# A nanobody against the helical surface of ribonuclease VapC

An arginine stood out on one helix of the bacterial ribonuclease VapC, offering a charged tip for hydrogen bonds and a long stem for nonpolar contact. It shared the site with tryptophans, leucines and several acidic residues.

Target sequence: MTAFVLDVSVTMAWCFEDESTDATWRLLDQLATDTALVPTIWAPEVANVLLVAERRRRLDRAQSRAFTARLLSLPIVVEGATRGHVLRTVLTLGRETGLAAYDAIYLDLAIRHDLPLATLDRSMRAAARKSRTRVLPS

Starting nanobody: QVQLQESGGGLVQAGGSLRLSCAASGSTSSIFWMGWYRQAPGKEREFVAAIILGVRTNYADSVKGRFTISRDNAKNTVYLQMNSLKPEDTAVYYCAVTLRGSLALGYWGQGTQVTVSS

Backbone model:
């Protein structure tokens, strides 16, 4: 069963101890029995956060390798969208919500599947609530 | 602090079986992921199998159908039952755990040698 659409902000809260909360770890606990759904942009975004963290010496390469290995062992399913869907429907959603396209892709996915959106980003949370999409953590 | 104690390695002929054990002790309440990696001479350490969140199992493609991971939750111990062993399974097998708080952090065991002769 799919539990939620997973944003990069929640994903990276699982990486860094100083971003760890009980609320974000309870979302990880749900993946014991359920799956998370992500758009194709999710993996490049995670990679970019790791590269930035390495440059700032927030993580070393061994820690990045450990994180990516464990993340890839989780039941996270990627769903792509056609270029037509992105350039029409996602673009329209971005205009209506004020979200950047990369963020609107996550909200679009959550809306299409009638799933909660797991995000810590304030703008995404606000947009989801206005779209009658549940936001996690609550 | 988590301490890992591995056992069960050894020498076995191709087609044989071994059962590895890894017992975790210490501050075990923070453990969320337990599993096995292996490293053959001259190669990088590679994923073998894991139990995630105490219930979900995941296997490397090379071992699916031959290896079975299981956990005794009461003892914080994971087992790797290795059947139909092949010479290419020869490696040092490492137990690994990941702690609550960060998927980037965790502990490794000392490793146990598995040697599969042809």
């Amino acid at each position: 069963m799919t539990a939620f659409v997973l944003d990069v902000s929640v994903t990276m809260a699982w990486c860094f101890e100083d971003e760890s909360t009980d609320a974000t770890w309870r979302l990880l606990d749900q993946l014991a029995t359920d799956t998370a759904l992500v758009p194709t942009i999710w993996a490049p975004e995670v990679a970019n956060v790791l590269l930035v963290a390495e440059r700032r010496r927030r993580l070393d390469r061994a820690q990045s390798r450990a994180f990516t290995a464990r993340l890839l062992s989780l039941p996270i399913v990627v769903e792509g969208a056609t270029r037509g869907h992105v350039l029409r429907t996602v673009l329209t959603l971005g205009r209506e919500t004020g979200l950047a396209a990369y963020d609107a892709i996550y909200l679009d996915l959550a809306i299409r599947h009638d799933l909660p959106l797991a995000t810590l980003d304030r703008s995404m949370r606000a947009a989801a609530r206005k779209s009658r999409t549940r936001v996690l953590p609550s | 602090q988590v301490q890992l104690q591995e056992s069960g390695g050894g020498l076995v002929q191709a087609g044989g079986s071994l059962r590895l054990s890894c017992a975790a002790s210490g501050s075990t309440s923070s453990i969320f992921w337990m599993g096995w990696y292996r490293q053959a001479p001259g190669k990088e350490r590679e994923f073998v199998a894991a139990i995630i969140l105490g219930v979900r199992t995941n296997y490397a493609d090379s071992v699916k159908g031959r290896f079975t991971i299981s956990r005794d939750n009461a003892k914080n111990t994971v087992y790797l039952q290795m059947n139909s062993l092949k010479p290419e399974d020869t490696a040092v097998y490492y137990c690994a755990v990941t702690l609550r708080g960060s998927l980037a952090l965790g502990y490794w065991g000392q490793g146990t040698q598995v040697t599969v002769s042809s």

None of these binders was made or assayed, and both structures and binding effects were computed. Numbering runs sequentially along each chain, without an antibody scheme.

In the starting model, that arginine, target R70, met binder W33 in CDR1 and T98 in CDR3. The binder's CDR2 lay around target A32, while CDR3 placed L103 against target W14, W25 and F67. Each trial altered the best design so far, called the template, and was judged against it.

## 1. W33→Y + G106→T

Predicted binding was improved by W33→Y + G106→T. In CDR1, tyrosine stayed against target R70 but lacked the tryptophan's hydrogen bond to target S73. In CDR3, threonine formed a hydrogen bond to R70 where glycine had made no lasting contact. That bond may have outweighed the losses, which included binder R56's bond to the target D34 backbone, but neither substitution was tried alone. The pair became part of the template.

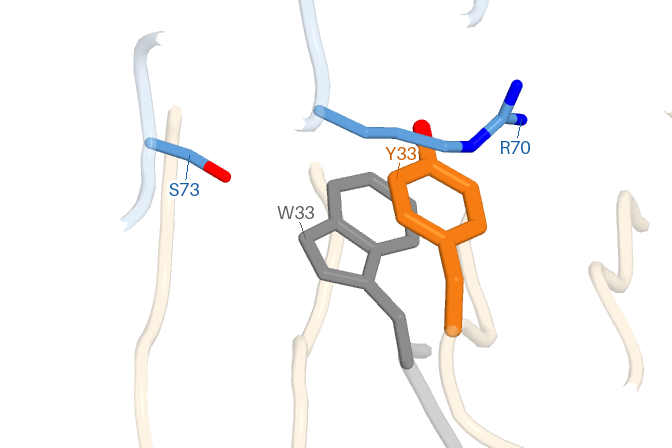
Binder W33→Y beside target R70 and S73, with the old side chain gray, the new one orange and target residues blue. Dashes in these pictures mark polar contacts in a single prediction; a bond that most other predictions lack is treated as absent in the text.

## 2. L53→G + V55→S

The CDR2 variant L53→G + V55→S underperformed in silico and was dropped. Leucine had rested on target L28, L31, A32 and L74, whereas glycine only grazed A32. Serine gave up the valine's contact with the same alanine. Uncovering this hydrophobic patch probably cost more than new contacts with target S73 and A69 returned.

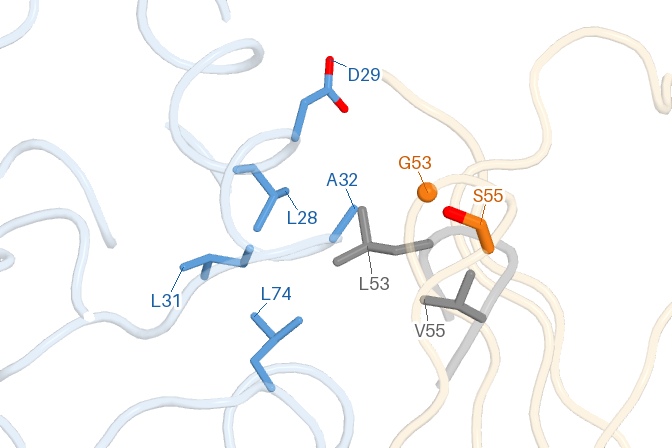
Binder L53→G + V55→S with target L28, D29, L31, A32 and L74.

## 3. R100→W + L103→E

With R100→W + L103→E in CDR3, predicted affinity was far lower, and the template stood. Binder R100 had leaned on target W25, and L103 had nestled among target W14, W25, L28 and F67. The variant could not be placed reliably, so its contacts were unknown. A carboxylate would plausibly suit that nonpolar pocket badly, though the bulky tryptophan may also have contributed.

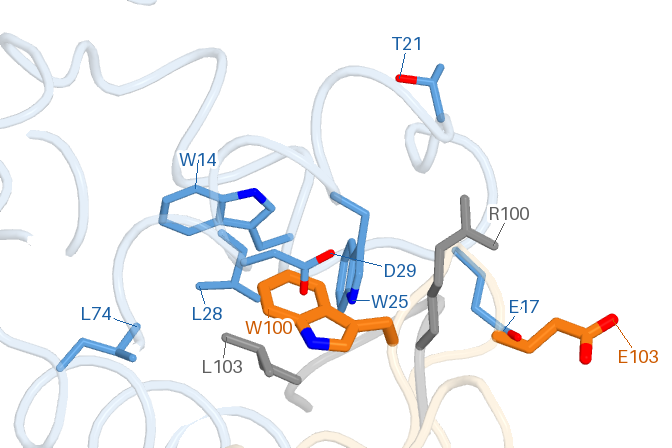
Binder R100→W + L103→E, laid onto the earlier design's pose, near target W14, W25, L28 and D29.

## 4. S102→I

S102→I left predicted binding essentially unchanged and was not adopted. This CDR3 serine had hydrogen-bonded to the backbone of target C15, while isoleucine lay against target E17. Contacts around target W25 were redistributed, and binder T106 lost its bond to target R70. Gains and losses appeared to balance.

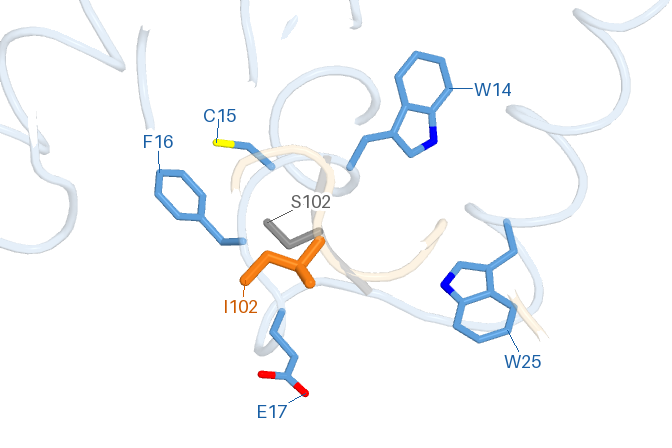
Binder S102→I among target W14, C15, F16, E17 and W25.

## 5. V55→P

V55→P made no appreciable difference to predicted affinity, so valine stayed. Proline lost this CDR2 position's contact with target A32, and nothing else changed at the interface. The contact therefore seemed to contribute little.

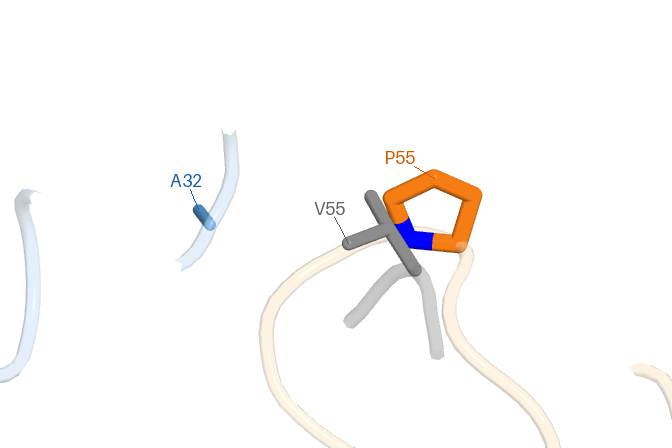
Binder V55→P next to target A32.

## 6. L53→G + T106→G

The combination L53→G + T106→G gave a poorer predicted binder and was discarded. Glycine in CDR2 again left the patch around target L31 and A32 largely bare, while glycine in CDR3 removed a hydrogen bond to target R70. Binder R56 also lost its bond to the target L31 backbone. Either substitution could have been responsible, although the resemblance to trial 2 pointed toward the missing leucine.

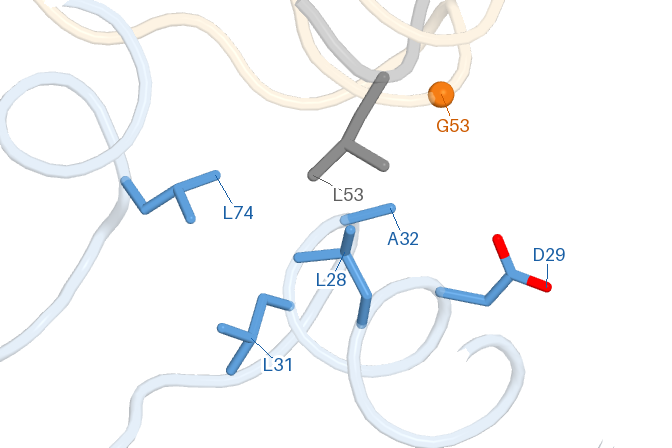
Binder L53→G opposite target L28, L31, A32 and L74.

## 7. L105→R

L105→R outperformed the template in silico and was carried forward. The CDR3 leucine had touched target E17, yet arginine found no stable partner, and binder F32 lost contact with target W25. These contacts did not explain the gain. A positive charge near E17 might have helped at a distance, but no salt bridge appeared.

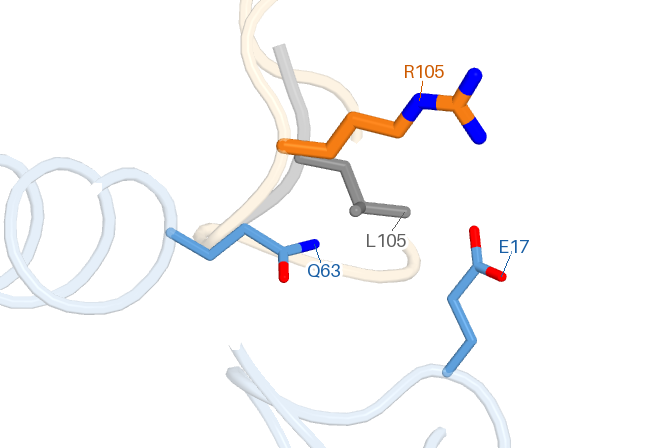
Binder L105→R with target E17 and Q63.

## 8. T98→W + G101→L

Predicted binding was greatly reduced by T98→W + G101→L, and neither CDR3 substitution was kept. Tryptophan lay against target R70 without the threonine's hydrogen bond. Leucine touched target E17, where glycine had skimmed W14, F16, E17, S20 and W25. In CDR2, binder L53 and V55 lost contact with target L31 and A32, respectively, suggesting that added bulk had disturbed the fit beyond its own loop.

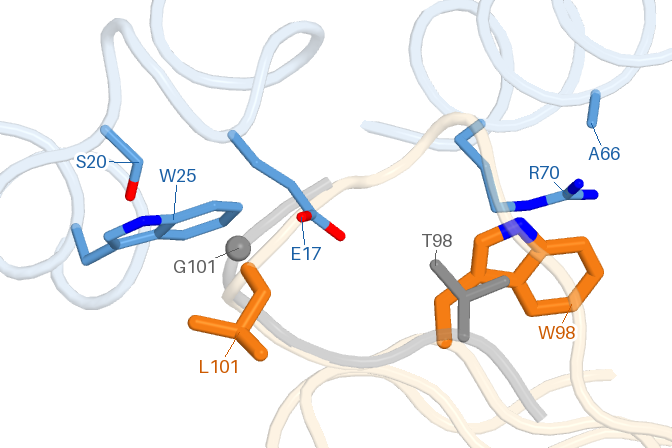
Binder T98→W + G101→L with target E17, S20, W25, A66 and R70.

## 9. Y33→N + L103→F

Y33→N + L103→F was predicted to impair binding severely, leaving the template in place. The short asparagine scarcely reached target R70, against which tyrosine had rested. Phenylalanine preserved the backbone hydrogen bond to target W14 and reached target L74, but lost W25. Binder S102 also released the target C15 backbone. The ring may have fitted the pocket less well than leucine, though its effect could not be separated from the asparagine's.

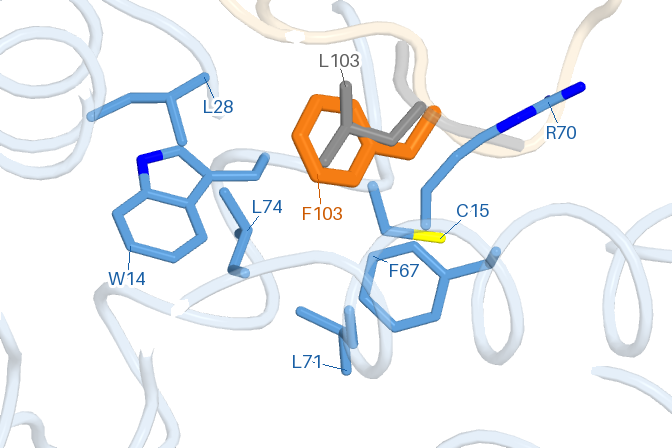
Binder L103→F among target W14, L28, F67, R70 and L74.

## 10. Y33→E

Predicted affinity was about the same after Y33→E, and tyrosine was retained. Glutamate replaced the ring's contact with target R70 by a salt bridge, while binder I52 parted from target S73. Charged groups must shed water to pair, which may explain why the bridge brought no net advantage.

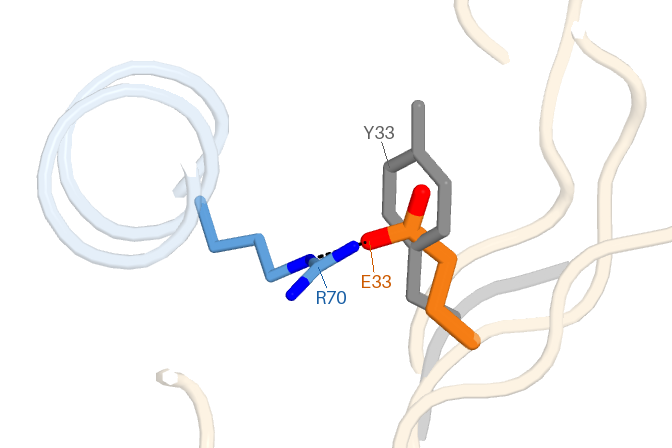
Binder Y33→E facing target R70.

## 11. S102→H

The S102→H variant roughly matched the template in silico and did not replace it. Histidine maintained the serine's contact with target E17 but lost the hydrogen bond to the target C15 backbone. As with isoleucine at this position, that bond appeared dispensable.

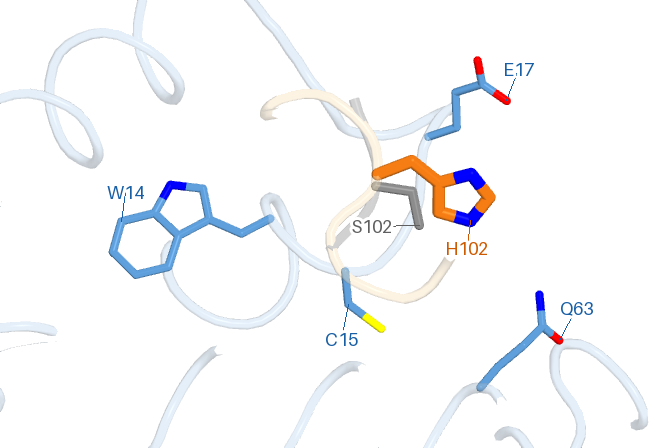
Binder S102→H near target W14, C15, E17 and Q63.

## 12. L53→S + L103→F

L53→S + L103→F produced a much poorer predicted binder and was rejected. Serine only brushed target D29 and A32, where leucine had covered L31 and A32. Phenylalanine kept the backbone bond to target W14 but no longer nestled against that residue, and it gained target L74. The whole binder shifted, with its F32 leaving target R70 and L74 for W25. Altering both hydrophobic anchors together probably unsettled the pose.

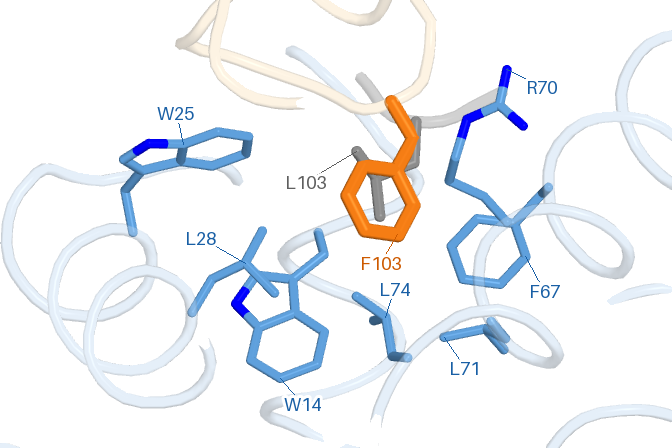
Binder L103→F with target W14, W25, L28, F67 and L74.

## 13. L53→N

Predicted affinity was lower with L53→N, so leucine remained. Asparagine hydrogen-bonded to target D29 but abandoned L31 and A32, and binder F32 again exchanged target R70 and L74 for W25. This trial isolated position 53. Together with the glycine and serine variants, it suggested a need for nonpolar bulk that a new hydrogen bond could not meet.

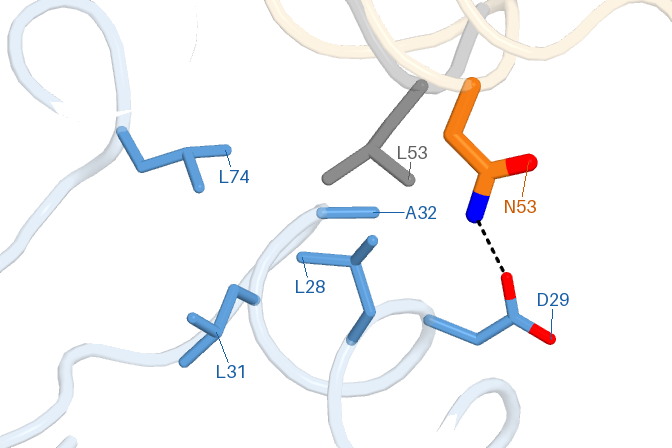
Binder L53→N beside target L28, D29, L31 and A32.

## 14. T57→I + G101→R

T57→I + G101→R gave a better predicted binder, which became the template. Neither threonine nor isoleucine at CDR2 position 57 held a lasting contact with the target. In CDR3, arginine lay along target E17 and formed a salt bridge with it, replacing the glycine's glancing contacts. That pairing was the likelier source of the gain, although an indirect contribution from isoleucine could not be excluded.

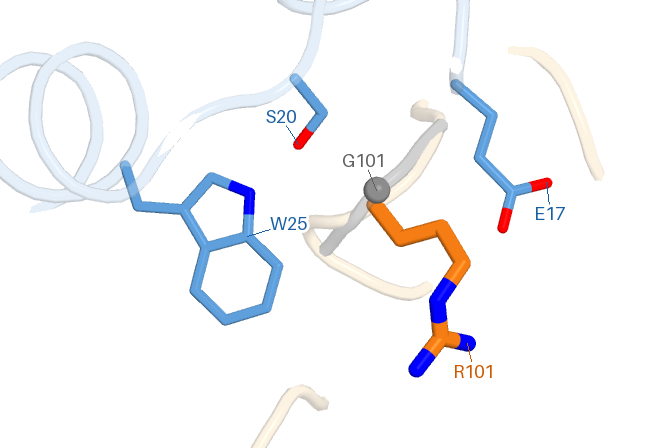
Binder G101→R with target E17, S20 and W25.

## 15. Y33→D + I57→L

After Y33→D + I57→L, predicted binding was about unchanged, and the template was kept. Tyrosine had both rested on and hydrogen-bonded to target R70, whereas aspartate formed a salt bridge. Binder L103 and T106 gained hydrogen bonds to R70, binder I52 lost target S73, and position 57 remained unengaged. As in trial 10, an acid seemed an even exchange for the ring.

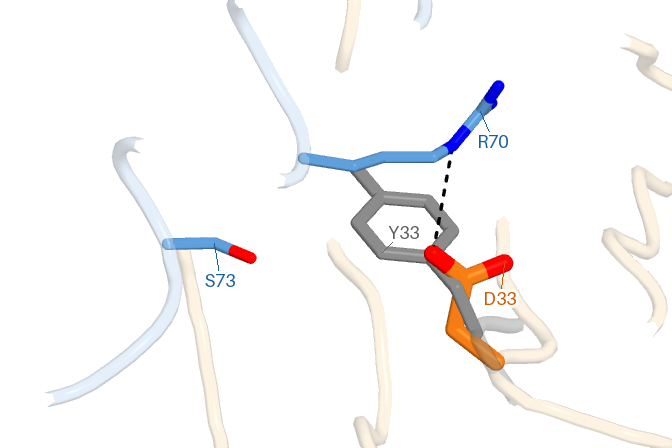
Binder Y33→D near target R70 and S73.

## 16. S30→F

S30→F had little effect on predicted affinity and was not carried forward. Both side chains at this CDR1 position touched target W25. Binder R100 gained a backbone hydrogen bond to W25 but no longer leaned on target D29. The larger aromatic surface apparently added no net benefit.

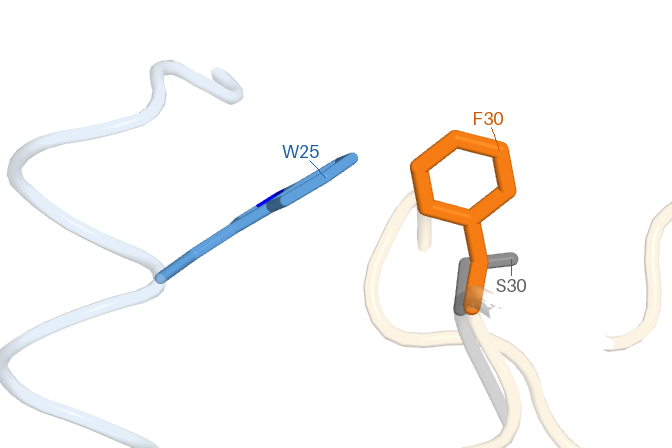
Binder S30→F against target W25.

## The final design and what the target favored

The best design was the template from trial 14, a far better predicted binder than the start, with a confidently modelled interface. It carried W33→Y + T57→I + G101→R + L105→R + G106→T.

Final sequence: QVQLQESGGGLVQAGGSLRLSCAASGSTSSIFYMGWYRQAPGKEREFVAAIILGVRINYADSVKGRFTISRDNAKNTVYLQMNSLKPEDTAVYYCAVTLRRSLARTYWGQGTQVTVSS

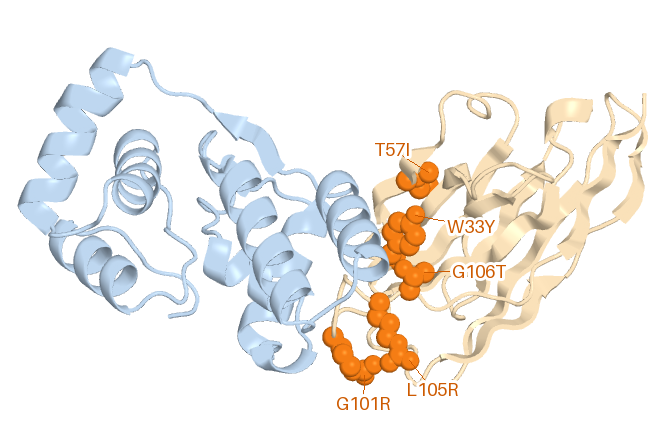
The final complex, with the target pale blue, the binder pale orange and side chains that differ from the start as orange spheres.

The predictions favored leucine at binder position 53, covering target L31 and A32, and at 103, enclosed by target W14, L28, F67 and R70. The evidence was firmer for 53, because 103 was never changed alone. Binder F32 extended this nonpolar surface, and binder R56 held the target backbone at L31 and A32, though neither was varied.

Around target R70, the favored design supplied hydrogen-bond partners in binder Y33, T98 and framework Y37, and an acid served about as well as tyrosine at 33. The target's acidic residues were met by CDR3 arginines, with binder R100 paired to D29 and R101 to E17. Arginine was also preferred to leucine at 105, without a fixed partner. Binder positions 30, 55 and 102 tolerated the single substitutions tried but gained nothing from them.

The predictions argued against small or polar residues at 53 and, on the evidence of paired substitutions only, against an acid or aromatic ring at 103, asparagine at 33, tryptophan at 98 or 100, and leucine at 101. Overall, they favored preserving the aliphatic anchors, keeping polar partners around target R70 and placing positive charge near target E17.